User: The target is a lipoprotein from Algoriphagus: MNKFCCFLLTSLFALSSCTEAINPDKSDWEEWALTESFCNFCLNPGDVKTYDQTDTTYVYRFKKDSSFVKNIGDYVLSGKFQVEENNDNLFLLLNYDEESVLLSRDNPSNRQLIHTCFSGQEYFSWDSDGRLLGSWGACDGPTLIFEKTSDTQSIFF

The starting design is a 66-residue minibinder: MSERERYLAELERILEAALEAARRKGKEENMRIRVPFARFMAQRASLEELRELIESMRRILERVLQ

Here is the predicted structure of the unmutated complex.
Amino acid sequence: MNKFCCFLLTSLFALSSCTEAINPDKSDWEEWALTESFCNFCLNPGDVKTYDQTDTTYVYRFKKDSSFVKNIGDYVLSGKFQVEENNDNLFLLLNYDEESVLLSRDNPSNRQLIHTCFSGQEYFSWDSDGRLLGSWGACDGPTLIFEKTSDTQSIFF
Amino acid sequence: MSERERYLAELERILEAALEAARRKGKEENMRIRVPFARFMAQRASLEELRELIESMRRILERVLQ
């Protein structure tokens, strides 16, 4: 008698665990990874080598609540994003939180973590192939190109 | 004319010069990608950031003219 009751309680706990594992975060994530970088009149041509997909993790994850998380090498940065139309162009704006800005300025690896022209602000546009072009190439940096790696429905459109 | 208006006018002059220089070298499209970004960032920039953007664009123009 007691043995059968114990099995039922164990099954209920197992079902709860399975239900929790099924649902978290999957509907909210859109992931983009660095796939190319090139020097288009950039100041330091060597900057392109640090963004080769094969050598460094460089990934953005965007959520429906307008937050993002960025993984670059061993670092995690975060902030908020918005999409803005300006003069018939569509821009993705990233505003990094204060902790992320401080980390980008002073981290143990002495590595640039936010590739943009203005401190704490990063912009993207979509090219004709639907890739994201980074804003650092608008000033002294190489053009960084990101491609979508998730199969999730777009959260931007 | 305000200081911001002078900086925006200077940025536009540099962008136009950079486009023309790139066009002469057959690289106009590469430079045109940069223009909407520069204009968008300039509209949102502080005066300090706008000055920095102008200096960056001057360096780019110098490299194109080489």

How does it sit on the target?

Reply: It leans on its second and third helices. In helix 2, binder F37 and F40 lie against target strands bearing F91 and Y123. Binder M41, A45, E49 and L53 gather around target loop residue F118, while binder K27, M31, R63 and V64 surround target F41. Binder R44 and R59 form salt bridges with target E84 and D140, respectively.

All structures and binding effects here are computed, not measured. Each mutant is compared with the parent sequence, the best binder design so far, which only a predicted gain replaces.

User: Determine whether predicted binding rises after R to G at position 63.

Reply: No, it falls. In helix 3, R63 lies along target F41, C42 and L43 and hydrogen-bonds to the C42 backbone. Glycine keeps no steady contact and may also loosen the helix.

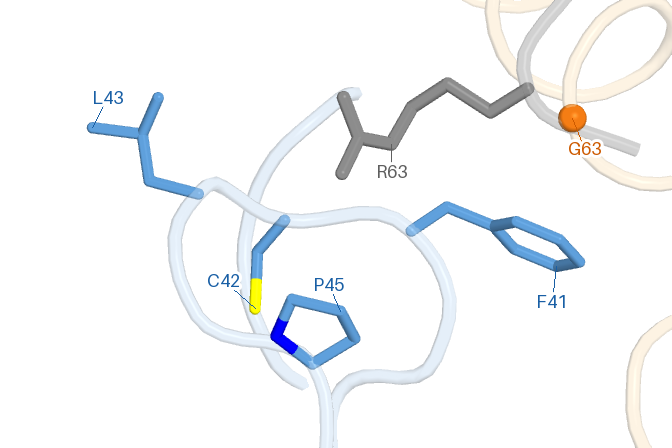
R to G at position 63 beside target F41, C42 and L43, with the old side chain gray, the new orange and target residues blue. Each close-up shows one of several predicted models, with close polar atoms joined by dashes; the discussion ignores those that don't recur across predictions.

User: Is A to S at position 38, with F to Y at position 40, an upgrade?

Reply: No, it's predicted to be a sideways move. Either residue at 38 only grazes target A138. Y40 gains a hydrogen bond to target E84 but loses contact with L93, perhaps an even trade.

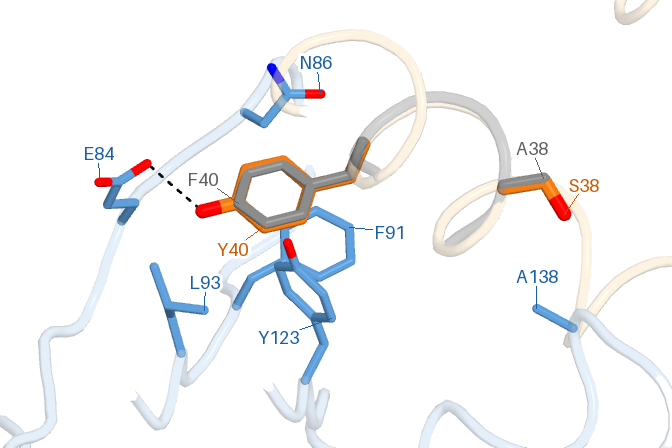
A to S at position 38 and F to Y at position 40, with target E84, L93 and A138.

User: Is it favourable to combine K to T at position 27, N to S at position 30 and F to Y at position 37?

Reply: No, the prediction is unfavourable. In helix 2, T27 nearly loses hold of target F41, although S30 hydrogen-bonds to target N40. Y37 adds hydrogen bonds to target S125 and L133 but leaves Y123. The new bonds apparently don't compensate, and no one mutation can be blamed.

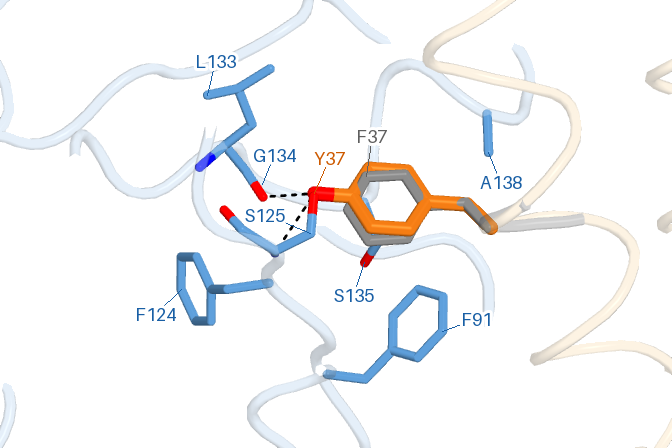
F to Y at position 37 among target F91, S125 and L133.

User: Before I order M to L at position 41 with R to S at position 44, do they hurt binding?

Reply: Yes, predicted binding suffers. Binder L41 keeps methionine's partners, target C117, F118 and Y123. S44 gives up the salt bridge to target E84 and the contact with L93, making it the likelier cause.

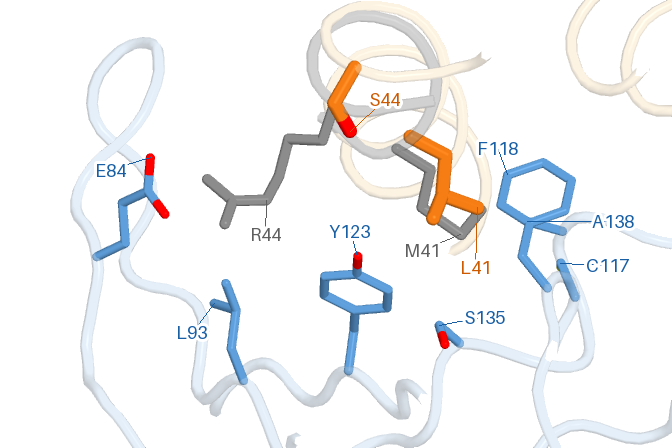
M to L at position 41 and R to S at position 44, with target E84, F118 and Y123.

User: Choose beneficial, detrimental or neutral for F to Y at position 37 with R to L at position 63.

Reply: Detrimental, by a large predicted margin. Y37 again gains hydrogen bonds and leaves target Y123. L63 still touches target F41 and L43, but its hydrocarbon side chain cannot bond to the C42 backbone. Both mutations may contribute.

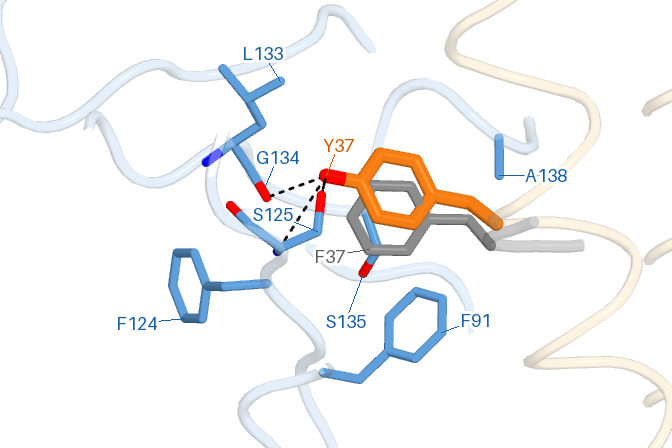
F to Y at position 37 beside target F124, S125 and L133.

User: Does binding rise after L to F at position 53?

Reply: No, it is predicted to fall. Both helix 3 residues touch target F118, but elsewhere binder K27 loses target F41 and binder F40 loses target L93. The bulkier ring may nudge the helices out of place.

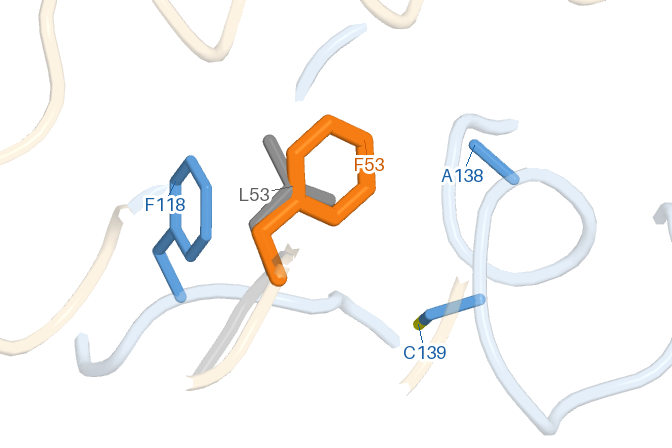
L to F at position 53 near target F118.

User: Is F to H at position 40 an upgrade over the parent sequence?

Reply: Yes, it's a predicted upgrade, and it carries forward. Histidine gives up target L93 but stays against F91 and Y123 and adds hydrogen bonds to E84 and N86. A compact polar ring seems to suit this half-aromatic, half-polar patch, reaching both polar partners where tyrosine bonds to only one.

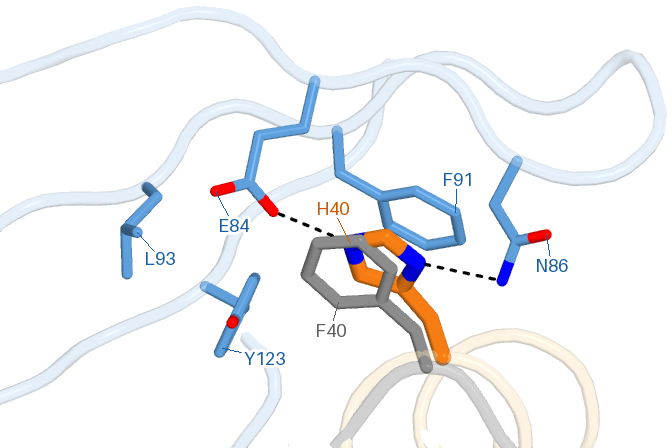
F to H at position 40 with target E84, N86, F91 and Y123.

User: Would F to Y at position 37, H to F at position 40 and S to L at position 56 be favourable together?

Reply: No, strongly unfavourable in the prediction. F40 forfeits histidine's hydrogen bonds, and L56 in helix 3 extends from target C139 to the charged D140. Y37 bonds to target S125 and L133 once more. Its recurrence in weaker mutants suggests the hydroxyl fits poorly, though it is never tested alone.

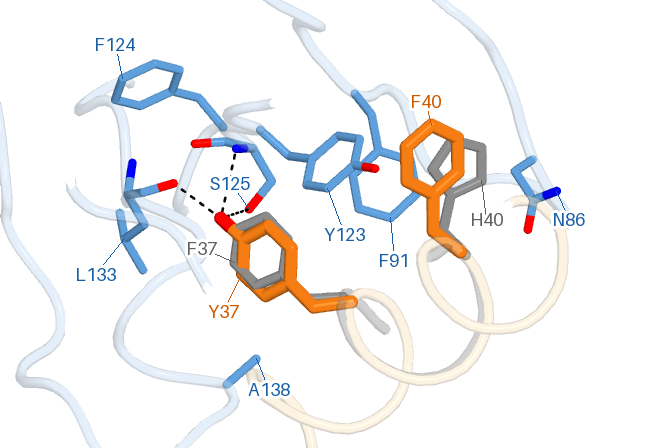
F to Y at position 37 and H to F at position 40, with target N86, F91 and S125.

User: Would ordering R to K at position 34 cost me binding?

Reply: No, it is predicted to help, so K34 joins the parent sequence. From helix 2, lysine keeps arginine's hydrogen bonds to the backbone of target N40 and G137 and adds packing against N40 and F41. Its slimmer tip may fit better. Binder R63 loses its bond to target C42, so that bond alone appears dispensable.

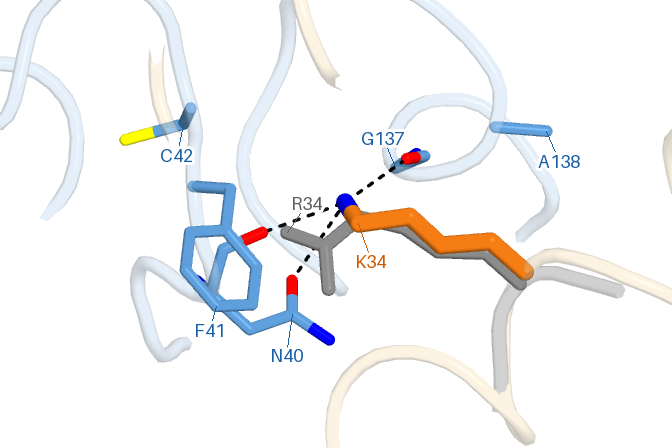
R to K at position 34 with target N40, F41 and G137.

User: Which label fits N to A at position 30, I to K at position 33 and H to F at position 40?

Reply: Detrimental, as modelled. A30 still touches target N40 but loses a hydrogen bond, and position 33 shifts from target F38 to L133. F40 sheds the bonds to target E84 and N86; undoing that earlier gain probably explains some of the drop.

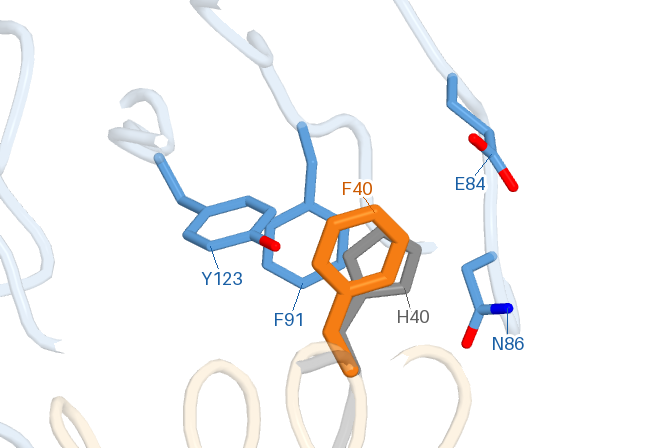
H to F at position 40 beside target E84 and N86.

User: Determine whether binding rises after I to S at position 33 and S to F at position 56.

Reply: No, predicted binding falls sharply. In the parent sequence, I33 rests on target F38 and S56 on target C139. The mutant cannot be placed reliably, so lost hydrophobic contact at 33 and crowding at 56 are only guesses.

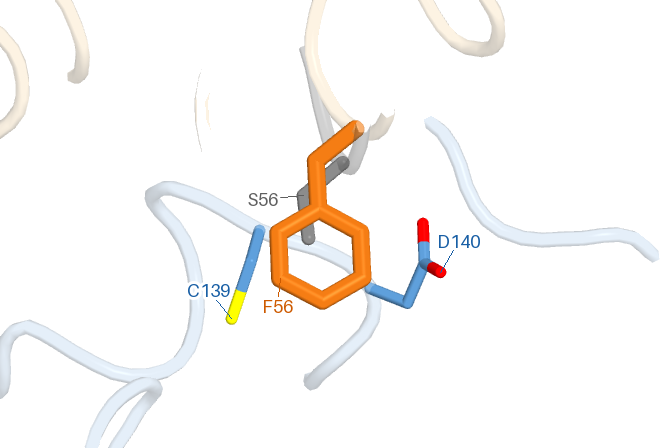
S to F at position 56 near target C139 and D140.

User: Is L to V at position 53, with R to Q at position 63, an upgrade?

Reply: No, it's a large predicted downgrade, with no trustworthy bound structure. In the parent sequence, L53 touches target F118, while R63 bonds to the target F41 backbone and pairs with D140. Both replacements are shorter, and glutamine is uncharged, which could weaken both sites.

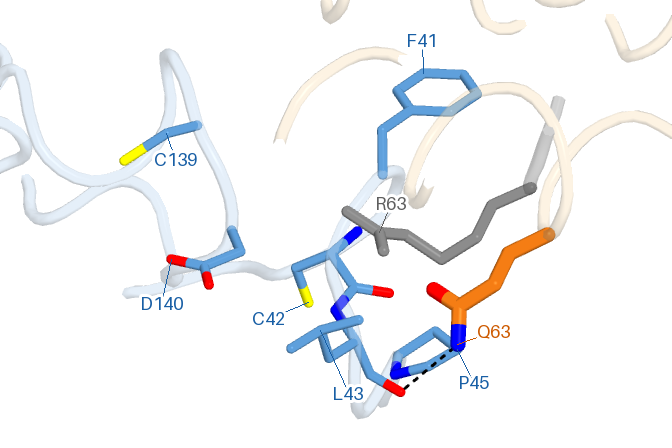
R to Q at position 63 with target F41, C42 and D140.

User: Are E to Q at position 49 and V to A at position 64 favourable?

Reply: Yes, the pair is predicted to be favourable, and both are kept. These helix 3 positions still touch target F118 and F41, respectively. Binder A22 gains target F41, and binder M57 and I60 gain target A138, while K34 and I60 lose some other contacts. Less charge and bulk may let the helix resettle, but the credit cannot be divided.

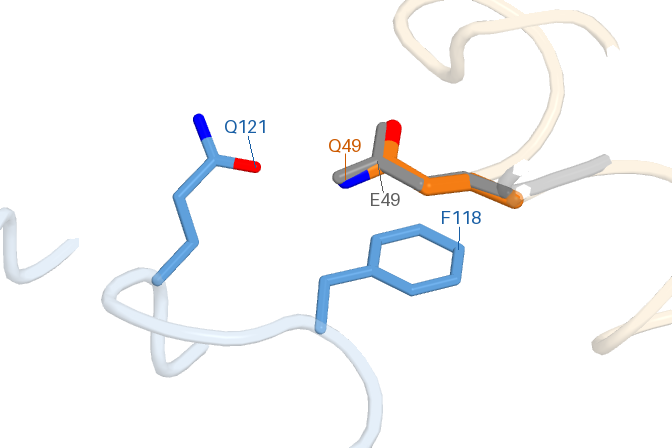
E to Q at position 49 beside target F118 and Q121.

User: Before I order A to E at position 38, Q to F at position 49 and R to K at position 59, do they hurt?

Reply: Yes, predicted binding suffers badly, and the mutant's placement is too uncertain to read contacts from. In the parent sequence, A38 skims target A138, Q49 touches target F118 and R59 pairs with target D140. A charge squeezed in at 38 is one possible cause.

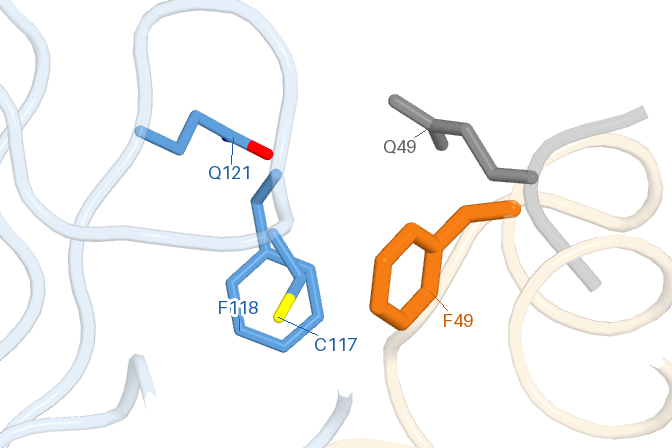
Q to F at position 49 near target F118 and Q121.

User: Is A to E at position 22 beneficial, detrimental or neutral?

Reply: Detrimental, by prediction. This helix 1 position touches target F41 either way, but an acid is a poor partner for an aromatic face. Among other shifts, binder K27 loses that ring and K34 loses its bond to target N40, suggesting local disruption.

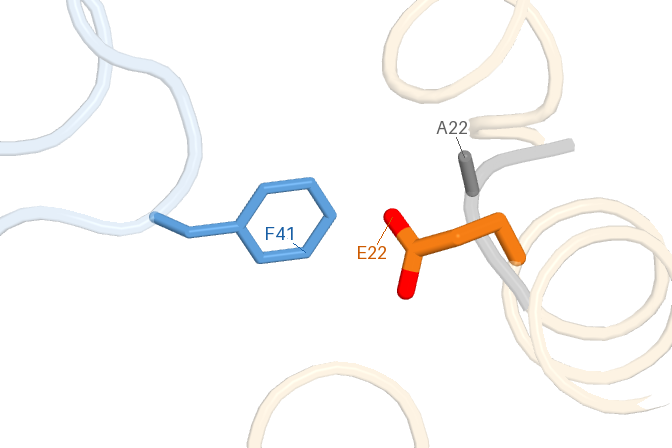
A to E at position 22 against target F41.

User: Does binding rise after Q to E at position 43?

Reply: No, predicted binding stays flat, so Q43 remains. Both side chains hydrogen-bond from helix 2 to target N86, whose amide can partner either one.

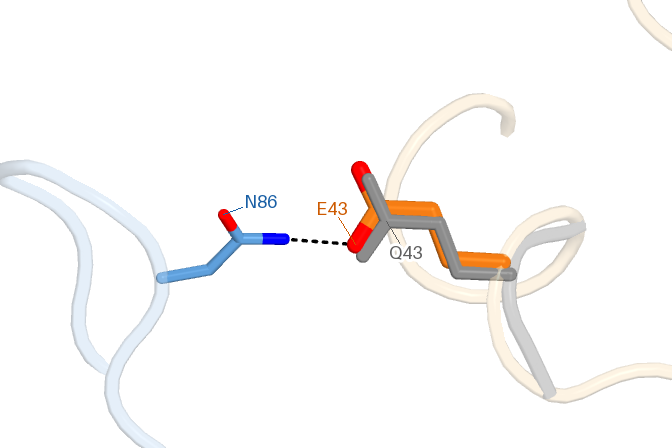
Q to E at position 43 with target N86.

User: Do K to A at position 27, N to A at position 30 and P to M at position 36 make an upgrade?

Reply: Yes, a predicted upgrade, and all three enter the parent sequence. A27 keeps target F41, and A30 keeps target N40, though without the hydrogen bond or the F38 contact. Where proline touches only target F91, M36 also reaches N89 and S125. All three could steady helix 2, since alanine and methionine favor helices, but none is tested alone.

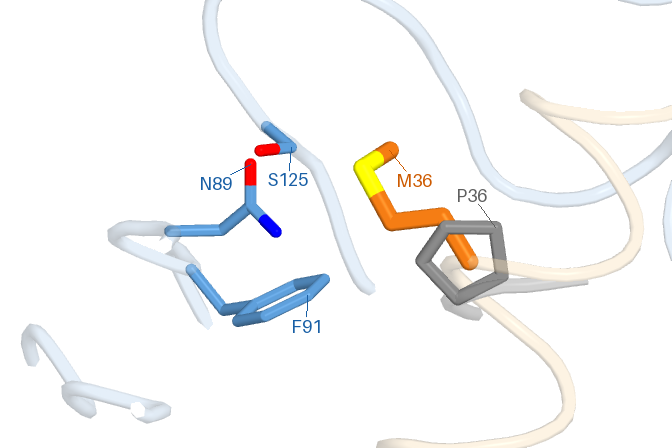
P to M at position 36 with target N89, F91 and S125.

User: Is K to I at position 34, with A to R at position 38, favourable?

Reply: No, it is predicted to be very unfavourable. I34 touches target F41, G137 and A138 but loses lysine's backbone hydrogen bonds. R38 bonds to the target A138 backbone, yet binder S56 loses target A138 and C139, and binder A45 loses target F118. The long arginine may wedge the surfaces apart.

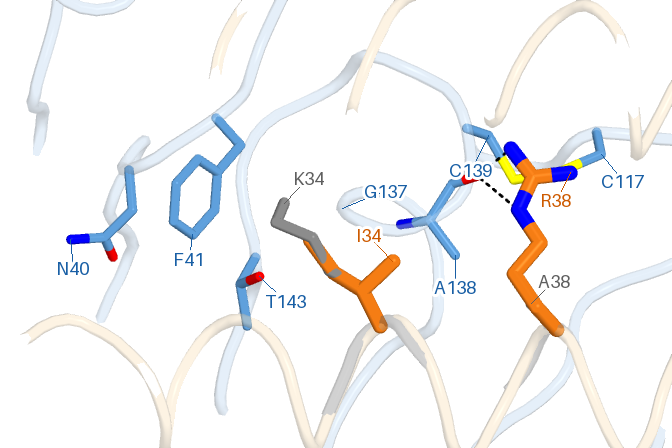
K to I at position 34 and A to R at position 38, with target N40, G137 and A138.

User: If I order M to V at position 41 with Q to E at position 49, does binding suffer?

Reply: Yes, it is expected to suffer. The shorter V41 keeps target F118 and Y123 but misses C117. E49 stays on target F118 but lacks the hydrogen bond that Q49 now makes to target Q121. Either loss could matter.

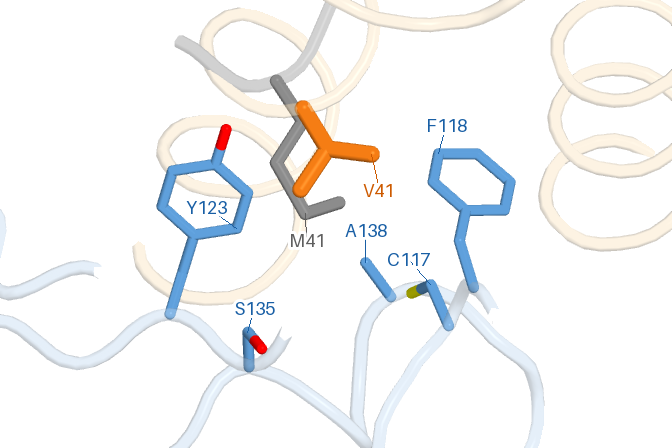
M to V at position 41 with target C117, F118 and Y123.

User: Which design comes out best overall?

Reply: The one carrying binder A27, A30, K34, M36, H40, Q49 and A64. It has a confidently modelled interface and is predicted to bind far better than the start: MSERERYLAELERILEAALEAARRKGAEEAMRIKVMFARHMAQRASLEQLRELIESMRRILERALQ

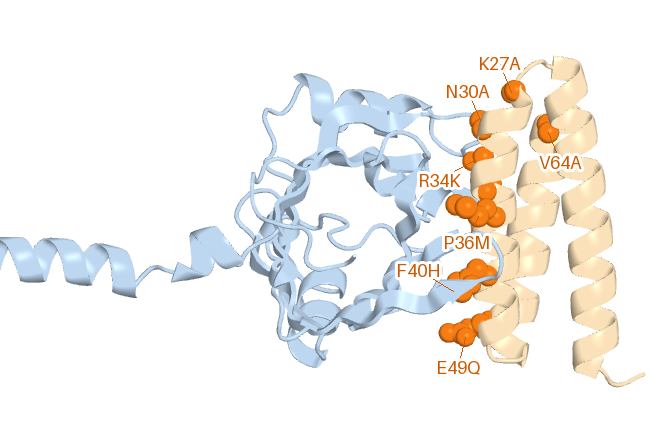
The final complex, with the target pale blue, the binder pale orange and side chains that differ from the start as orange spheres.

User: What does this target want from a binder?

Reply: The predictions favor a helix that lays F37 and M36 across the target strands around F91 and S125, with binder H40 bonding to target E84 and N86 and binder R44 pairing with E84. Around target F118, they favor binder M41, L53 and a neutral Q49. The target loop from N40 to L43 suits long basic side chains that reach its backbone, binder K34 and R63, with alanines nearby at binder positions 22, 27, 30 and 64. Binder R59 and R63 meet the charge of target D140, and position 43 accepts glutamine or glutamate.

Single mutations argue against glycine at binder position 63, phenylalanine at 53 and glutamate at 22. Combined mutants cast less certain doubt on tyrosine at 37, bulk at 38 or 56, and shorter side chains at 41 or 44. Extra hydrogen bonds alone don't ensure a predicted gain; they seem to pay when the surrounding fit is preserved.